# Mutating a nanobody against a Sphingobium peptide chaperone

The target is the HPr-rel-A system PqqD family peptide chaperone from an unclassified Sphingobium.

Target sequence: MTVPTRYRAAPATDLIVRALDDITLIYHRPSSQTHMVASPVPEILDALRTTPLTAPLPEREGPGVGSERSEPPAHATQTPAQILTTLSTHFDLGDPATARPVIAAHLEEMVALGLIHRA

Starting nanobody, numbered sequentially along the chain: QVQLQESGGGLVQAGGSLRLSCAASGSTSSIYKMGWYRQAPGKEREFVATIAWGGRTKYADSVKGRFTISRDNAKNTVYLQMNSLKPEDTAVYYCAVFTLPRGSGYYQYEYWGQGTQVTVSS

A model of the two together, with the target as the first chain:
Amino acid sequence: MTVPTRYRAAPATDLIVRALDDITLIYHRPSSQTHMVASPVPEILDALRTTPLTAPLPEREGPGVGSERSEPPAHATQTPAQILTTLSTHFDLGDPATARPVIAAHLEEMVALGLIHRA
Amino acid sequence: QVQLQESGGGLVQAGGSLRLSCAASGSTSSIYKMGWYRQAPGKEREFVATIAWGGRTKYADSVKGRFTISRDNAKNTVYLQMNSLKPEDTAVYYCAVFTLPRGSGYYQYEYWGQGTQVTVSS
Repeated sequence: MTVPTRYRAAPATDLIVRALDDITLIYHRPSSQTHMVASPVPEILDALRTTPLTAPLPEREGPGVGSERSEPPAHATQTPAQILTTLSTHFDLGDPATARPVIAAHLEEMVALGLIHRA
Repeated sequence: QVQLQESGGGLVQAGGSLRLSCAASGSTSSIYKMGWYRQAPGKEREFVATIAWGGRTKYADSVKGRFTISRDNAKNTVYLQMNSLKPEDTAVYYCAVFTLPRGSGYYQYEYWGQGTQVTVSS
């Protein structure tokens, strides 16, 4: 048995995202690169950003005493299967056995671009 | 490369229906949008309908409520169901697919079918 790779979205402060109809531009601040992407890349990124952690975690007070700023919630890590399940609730992806390797390939390319990280 | 095979055109009376099909083969994993365009004699090619990855659709105002675009992911095939046809719908209908290949930089590519004639008689 192998442990499936888990993925997490890059911190929101790393990316500037601009949708242009069916193409999305993503500026990656750490690399100073702009990437032109199309579906399913923006949808995958959104799924990773909007999925809450699955177990209750202690509420974390804002950072530091005397600060009212809150850190953004931690993004849950997800496997390709979990990402596919999330996407399938909103989109018609066809046969899961066919879609899963396609999603997995997109995930690895997104890692290479810095849009997401292996956990 | 993407190859397209269109079918389903023909002659139909006003008020009738036709279903167009377009099967895509080859390097289909980078297709993010598929659609239909049409060109009547002496006119510019015009948008009819598109379907994006995940199922989002767009339609020209002139066909909303009468035409339905759909796709079969297993067959990489896009369909256009055309109901309540009017003589004004007479045109050559073209299938189009739009790709953004991984690792290609910032280029997208368009592929077009050969066109299929739709003729609506009054």

All structures and binding effects described here are computed, and none are measured.

## The CDR2 tryptophan and the CDR3 backbone

The first mutation is W53V. In the starting design, our initial reference, the binder's Trp53 rests against target Ser39, Pro40, Leu93 and Ile103. W53V is worth a look, because it is predicted to impair binding severely. The mutant cannot be placed reliably on the target, probably because valine is too short to span the surface that the indole ring covers.

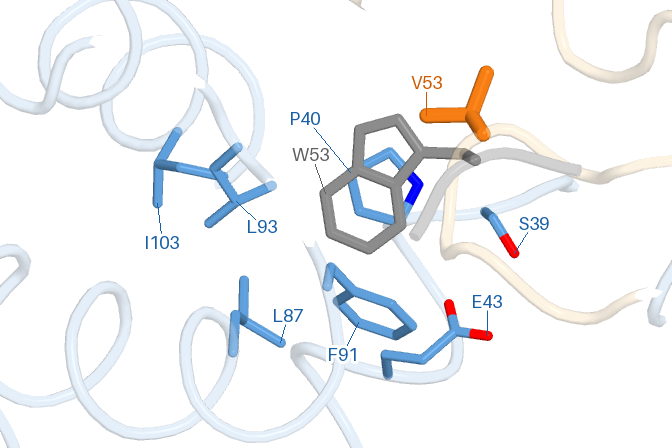
W53V with target Ser39, Pro40, Glu43, Phe91, Leu93 and Ile103, showing the old side chain in gray, the new one in orange and target residues in blue. Only one of the repeated predictions is pictured each time, with dashes for its possible hydrogen bonds; some don't hold up in repeat predictions, and the text doesn't count them.

P101S replaces a CDR3 proline that has no consistent target contact. This binder should bind more avidly than the reference, and it takes over that role. Ser101 finds no lasting partner either, but binder Arg102 now reaches target Leu113, binder Gln108 meets target Ile23, and binder Tyr106 moves its hydrogen bond from target Thr34 to His35. Removing proline's backbone constraint may let the loop settle differently.

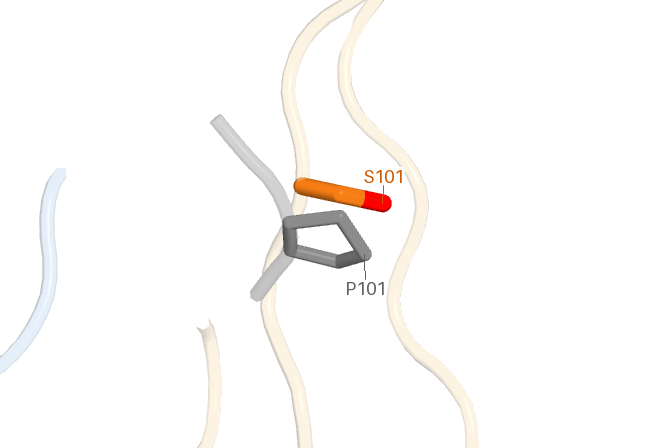
P101S, with no target residue near enough to draw.

## CDR1 and its neighboring loops

Y32L and Y106Q replace two binder tyrosines. Tyr32 in CDR1 touches target Asp22, Ile23 and Ala38, while Tyr106 in CDR3 lies on target His35 and Met36. For this mutant, the predicted strength of binding shrinks sharply, and the reference stays. No dependable pose emerges. Losing two aromatic surfaces is a plausible cause, but their shares cannot be separated.

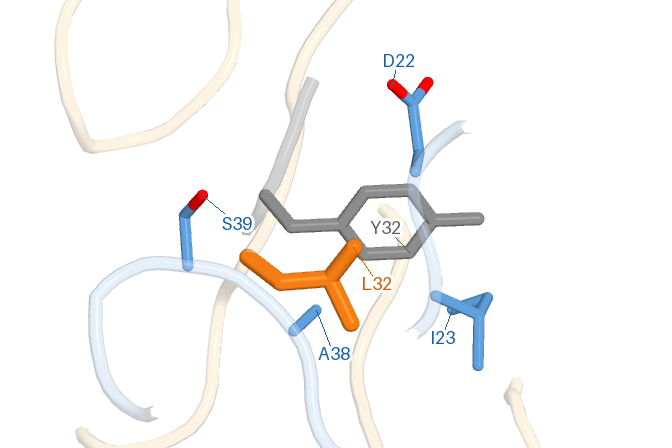
Y32L beside target Asp22, Ile23, Ala38 and Ser39.

K33Y changes the CDR1 lysine that forms a salt bridge with target Asp22, and Y106A removes the ring lying on target His35 and Met36. The pair is predicted to impair binding greatly and is dropped. The binder's placement becomes uncertain. Tyrosine cannot supply lysine's positive charge, which may matter, although the alanine could also contribute.

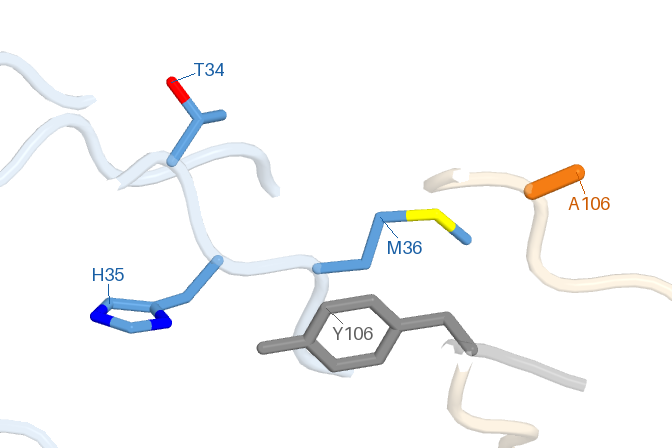
Y106A laid onto the earlier design's pose, with target Thr34, His35 and Met36.

S30F puts a large ring in place of a CDR1 serine that lacks a regular target partner. This binder should bind far less avidly than the reference, so serine stays. The mutant has no trustworthy pose, leaving no contacts to explain the loss.

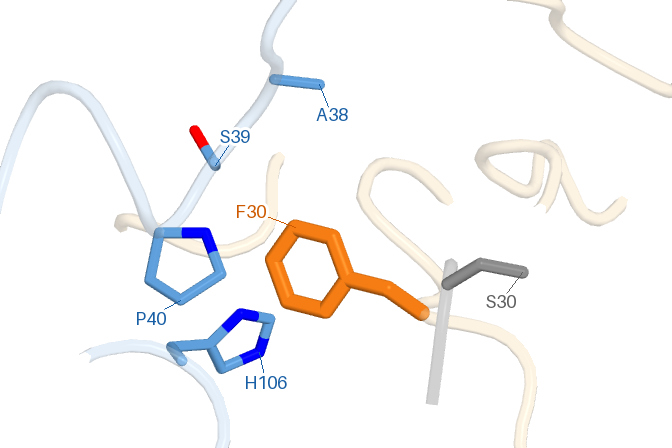
S30F laid onto the earlier design's pose, with target Ala38, Ser39, Pro40 and His106.

## Along the target's helices and Met36

S29L in CDR1 and G54I in CDR2 enlarge residues that only graze target His106 and Phe91, respectively. The predicted strength of binding grows greatly, and this mutant becomes the reference. Leu29 settles on Val102 and Ala105 of a target helix. Ile54 contacts target Glu43, Phe91 and Leu93, with a backbone hydrogen bond to target Ser39, and binder Arg56 gains a salt bridge to target Glu43. Both new side chains probably bury nonpolar surface, though neither is tested alone.

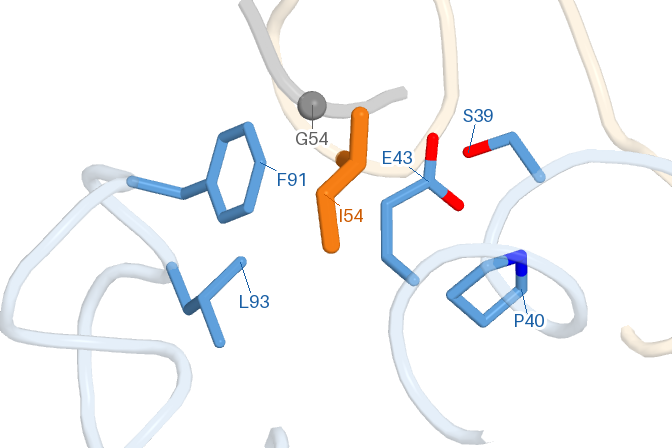
G54I among target Ser39, Pro40, Glu43, Phe91 and Leu93.

The next mutant combines S30F, Y106G and Q108P. Binder Ser30 has no stable contact, Tyr106 lies on target His35 and Met36, and Gln108 touches target Ile23 and Met36. The trio deserves a look, because it improves predicted binding, and all three are carried forward.

Phe30 now lies along the target helix at Ala105, His106 and Glu109. Pro108 keeps contact with target Met36, which Gly106 only brushes, and binder Arg102 exchanges its salt bridge to target Glu109 for a backbone hydrogen bond. No single mutation can take the credit. Notice, though, that S30F is harmful in the earlier background, so its value seems to depend on the surrounding residues.

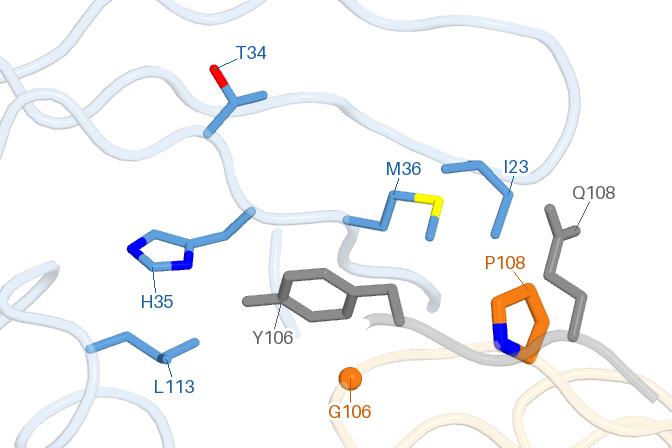
Y106G and Q108P with target Ile23, Thr34, His35, Met36 and Leu113.

L29I moves the branch point of the side chain resting on target Val102 and Ala105. This binder should bind about as avidly as the reference, which keeps leucine. Ile29 only skims those two residues and target His106, suggesting that a snug fit here is not critical.

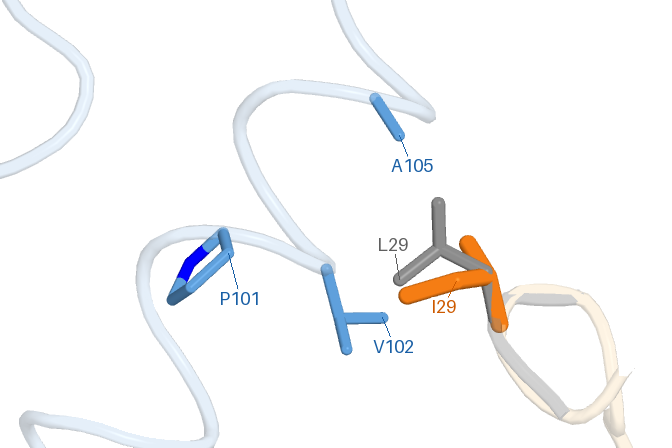
L29I near target Pro101, Val102 and Ala105.

I54G and S101P restore two starting residues. Binder Ile54 sits against target Glu43, Phe91 and Leu93, while Ser101 just reaches target Glu109. The computed strength of binding shrinks markedly, so neither reversal is kept. Gly54 hardly meets target Phe91, and binder Leu29 and Phe30 both lose helix contacts. Lost CDR2 packing and a stiffer CDR3 may each play a part.

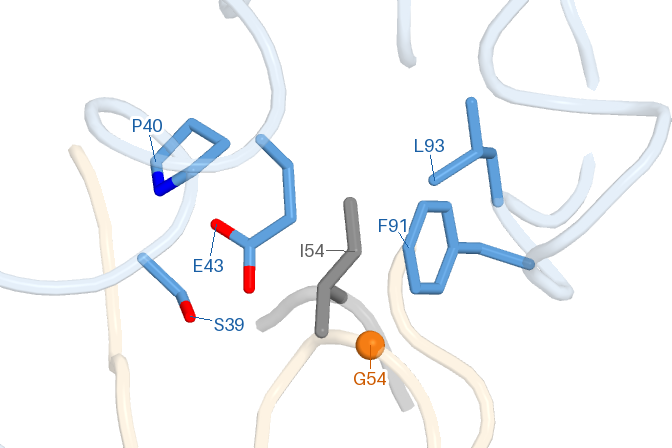
I54G with target Ser39, Pro40, Glu43, Phe91 and Leu93.

## The target's acidic residues

R56A shortens the CDR2 arginine paired with target Glu43. It is predicted to impair binding, and arginine stays. Ala56 holds no steady contact, and the backbone hydrogen bonds made by binder Ile54 and Arg102 also disappear. A long side chain that reaches the target may help steady the wider interface.

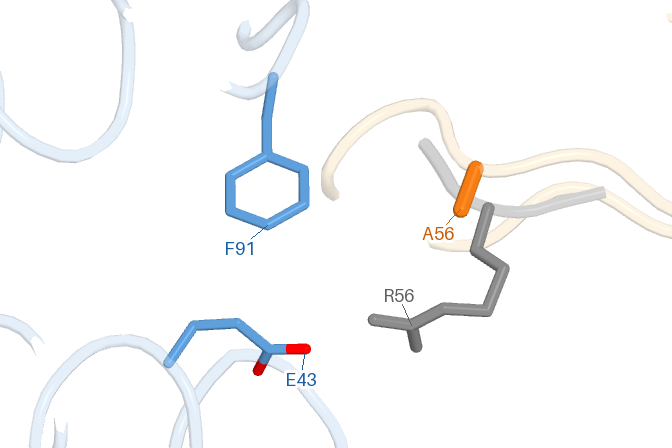
R56A beside target Glu43 and Phe91.

Y32P replaces the ring on target Ile23, Ala38 and Ser39, while K58E reverses the charge of a CDR2 lysine paired with target Asp21 and Asp22. This binder should bind much less avidly than the reference and is set aside. No convincing complex is predicted. Proline may distort CDR1, and glutamate may be repelled by the aspartates.

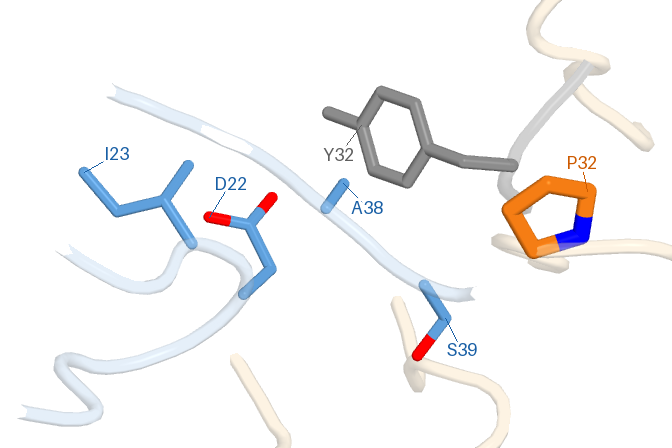
Y32P with target Asp22, Ile23, Ala38 and Ser39.

L29I, K58N and R102Y alter all three loops. Leu29 touches target Val102 and Ala105, Lys58 pairs with target Asp21 and Asp22, and binder Arg102 lies along target Glu109, Ala112 and Leu113. Predicted binding weakens, leaving the reference unchanged. Ile29 keeps target Val102, and Tyr102 finds new partners in target Val37, Ala38 and Val41, but Asn58 has no lasting contact. Since L29I alone is about neutral, the cost probably comes from the lost salt bridges, the arginine's replacement, or both.

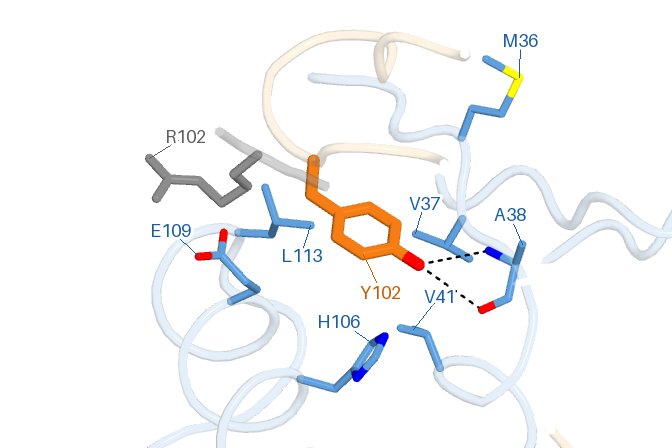
R102Y among target Val37, Ala38, Val41, Glu109 and Leu113.

R56W replaces the partner of target Glu43, and Y107R changes a CDR3 tyrosine that grazes target Met36. The pair is worth a look, because it hardly moves predicted binding, and the reference stands. Trp56 leans on target Phe91 and Arg107 on target Met36. This packing may offset the missing salt bridge in a way that alanine cannot.

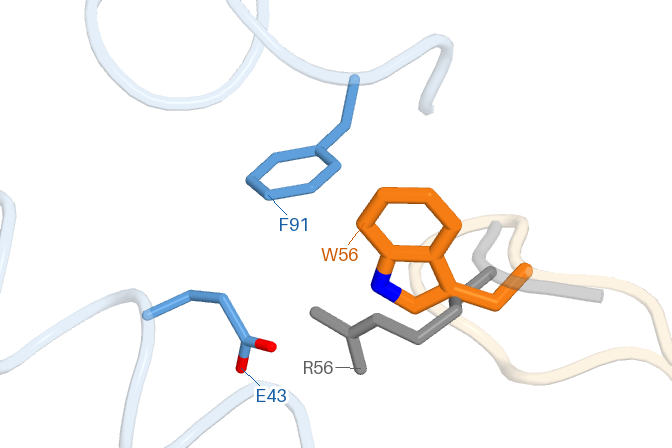
R56W beside target Glu43 and Phe91.

## The target's strands at Ile23 and Val37

Y32T trims the CDR1 side chain covering target Ile23, Ala38 and Ser39. This binder should bind less avidly than the reference, so tyrosine stays. Thr32 retains only target Ala38. The ring's reach seems useful, which also fits the double mutants carrying leucine or proline here.

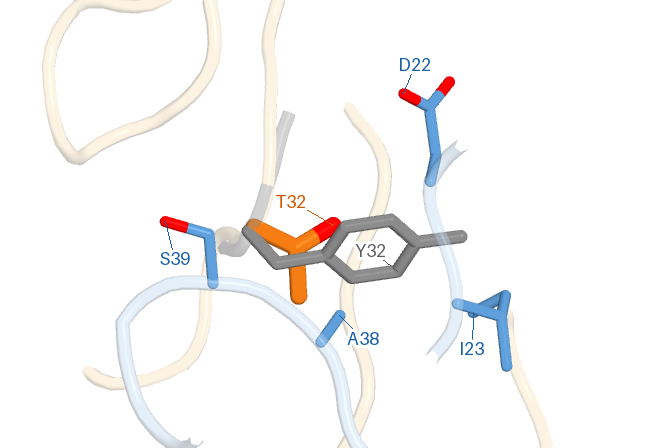
Y32T near target Asp22, Ile23, Ala38 and Ser39.

L100Y enlarges the CDR3 leucine seated on target Met36 and Val37. The modelled strength of binding falls steeply, and leucine is retained. Tyr100 keeps both contacts and adds a hydrogen bond to the backbone of target Met36. However, binder Ile54 and Arg102 lose their backbone hydrogen bonds, and Arg102 leaves target Leu113. The bulkier ring may shift the binder enough to outweigh its local gain.

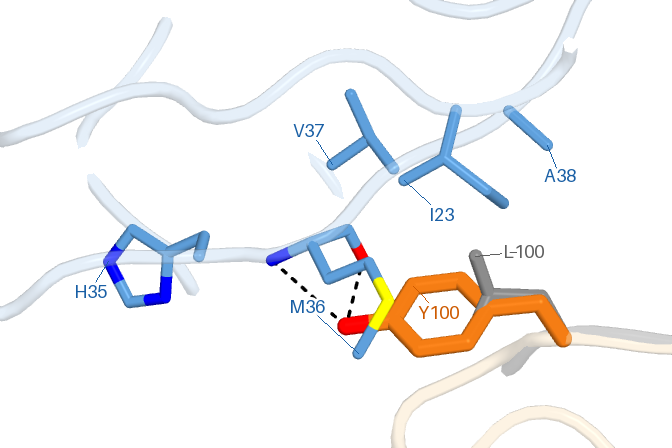
L100Y with target Ile23, His35, Met36, Val37 and Ala38.

## CDR2 and the helix facing CDR1

L29V, A52G and K58P come together. Binder Leu29 rests on target Val102 and Ala105, Ala52 in CDR2 brushes target Ser39, and Lys58 pairs with target Asp21 and Asp22. The combination is expected to impair binding and is not kept. None of the new residues holds a contact, and binder Phe30 trades target Ala105 and Glu109 for Pro40 and Val102. Lost packing and lost charge pairing are both plausible causes.

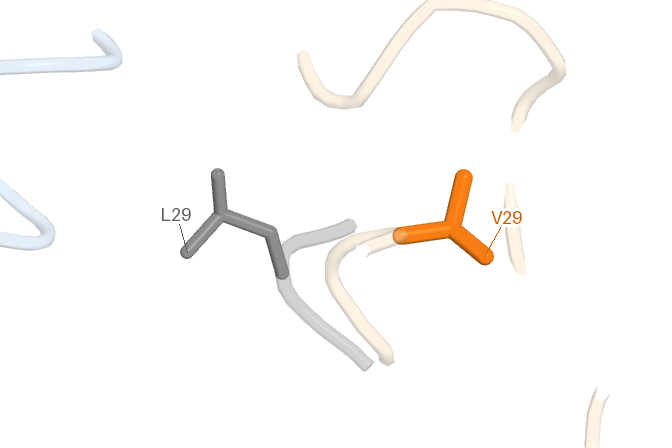
L29V with the old binder laid onto the new pose and no target residue near enough to draw.

F30L replaces the CDR1 ring lying on target Ala105, His106 and Glu109. This binder should bind less avidly than the reference, which keeps phenylalanine. Leu30 makes no persistent contact, and binder Trp53 and Arg102 lose some of theirs. In this background, a broad, flat ring apparently covers the helix better than a branched chain.

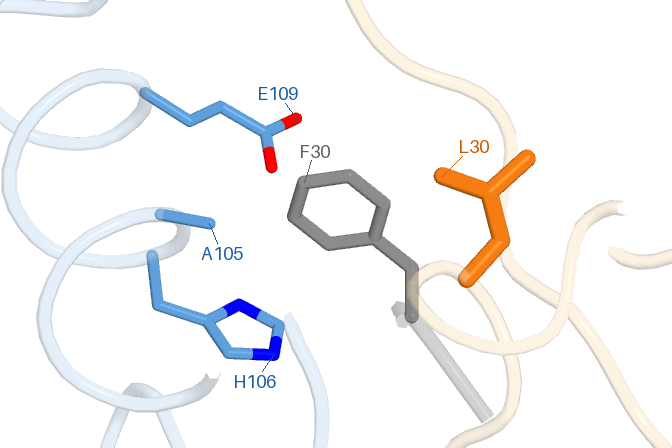
F30L beside target Ala105, His106 and Glu109.

## The whole interface

The best design carries S29L, S30F, G54I, P101S, Y106G and Q108P. It is predicted to bind far better than the starting nanobody, and its interface is modelled with confidence.

Final sequence: QVQLQESGGGLVQAGGSLRLSCAASGSTLFIYKMGWYRQAPGKEREFVATIAWIGRTKYADSVKGRFTISRDNAKNTVYLQMNSLKPEDTAVYYCAVFTLSRGSGGYPYEYWGQGTQVTVSS

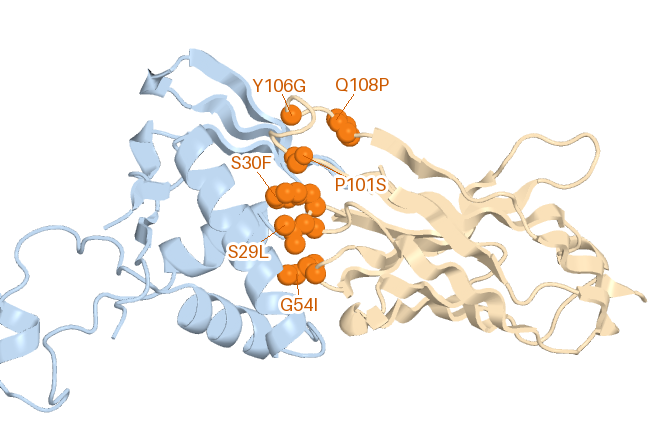
The final complex, with the target in pale blue, the binder in pale orange and side chains that differ from the start as orange spheres.

The predictions favor a hydrophobic center in CDR2, with the binder's large Trp53 and branched Ile54 covering the target around Pro40, Phe91 and Leu93. In CDR1, they favor tyrosine at 32 against target Ile23 and Ala38, and leucine or isoleucine at 29 beside the helix. Phenylalanine at 30 suits that helix too, given the other retained mutations. CDR3 does best with leucine at 100 on target Met36 and Val37, serine at 101, and probably arginine at 102 along target Glu109 and Leu113.

Around this center, the predictions favor positive residues facing the target's acids. Binder Arg56 meets target Glu43, and binder Lys33 and Lys58 meet the target's Asp21 and Asp22 patch, although the lysines are changed only in combinations. The mutations they disfavor shrink the contacting side chains at binder positions 30, 32, 53, 54 or 56, remove the lysines' charges, or put a bulky tyrosine at 100.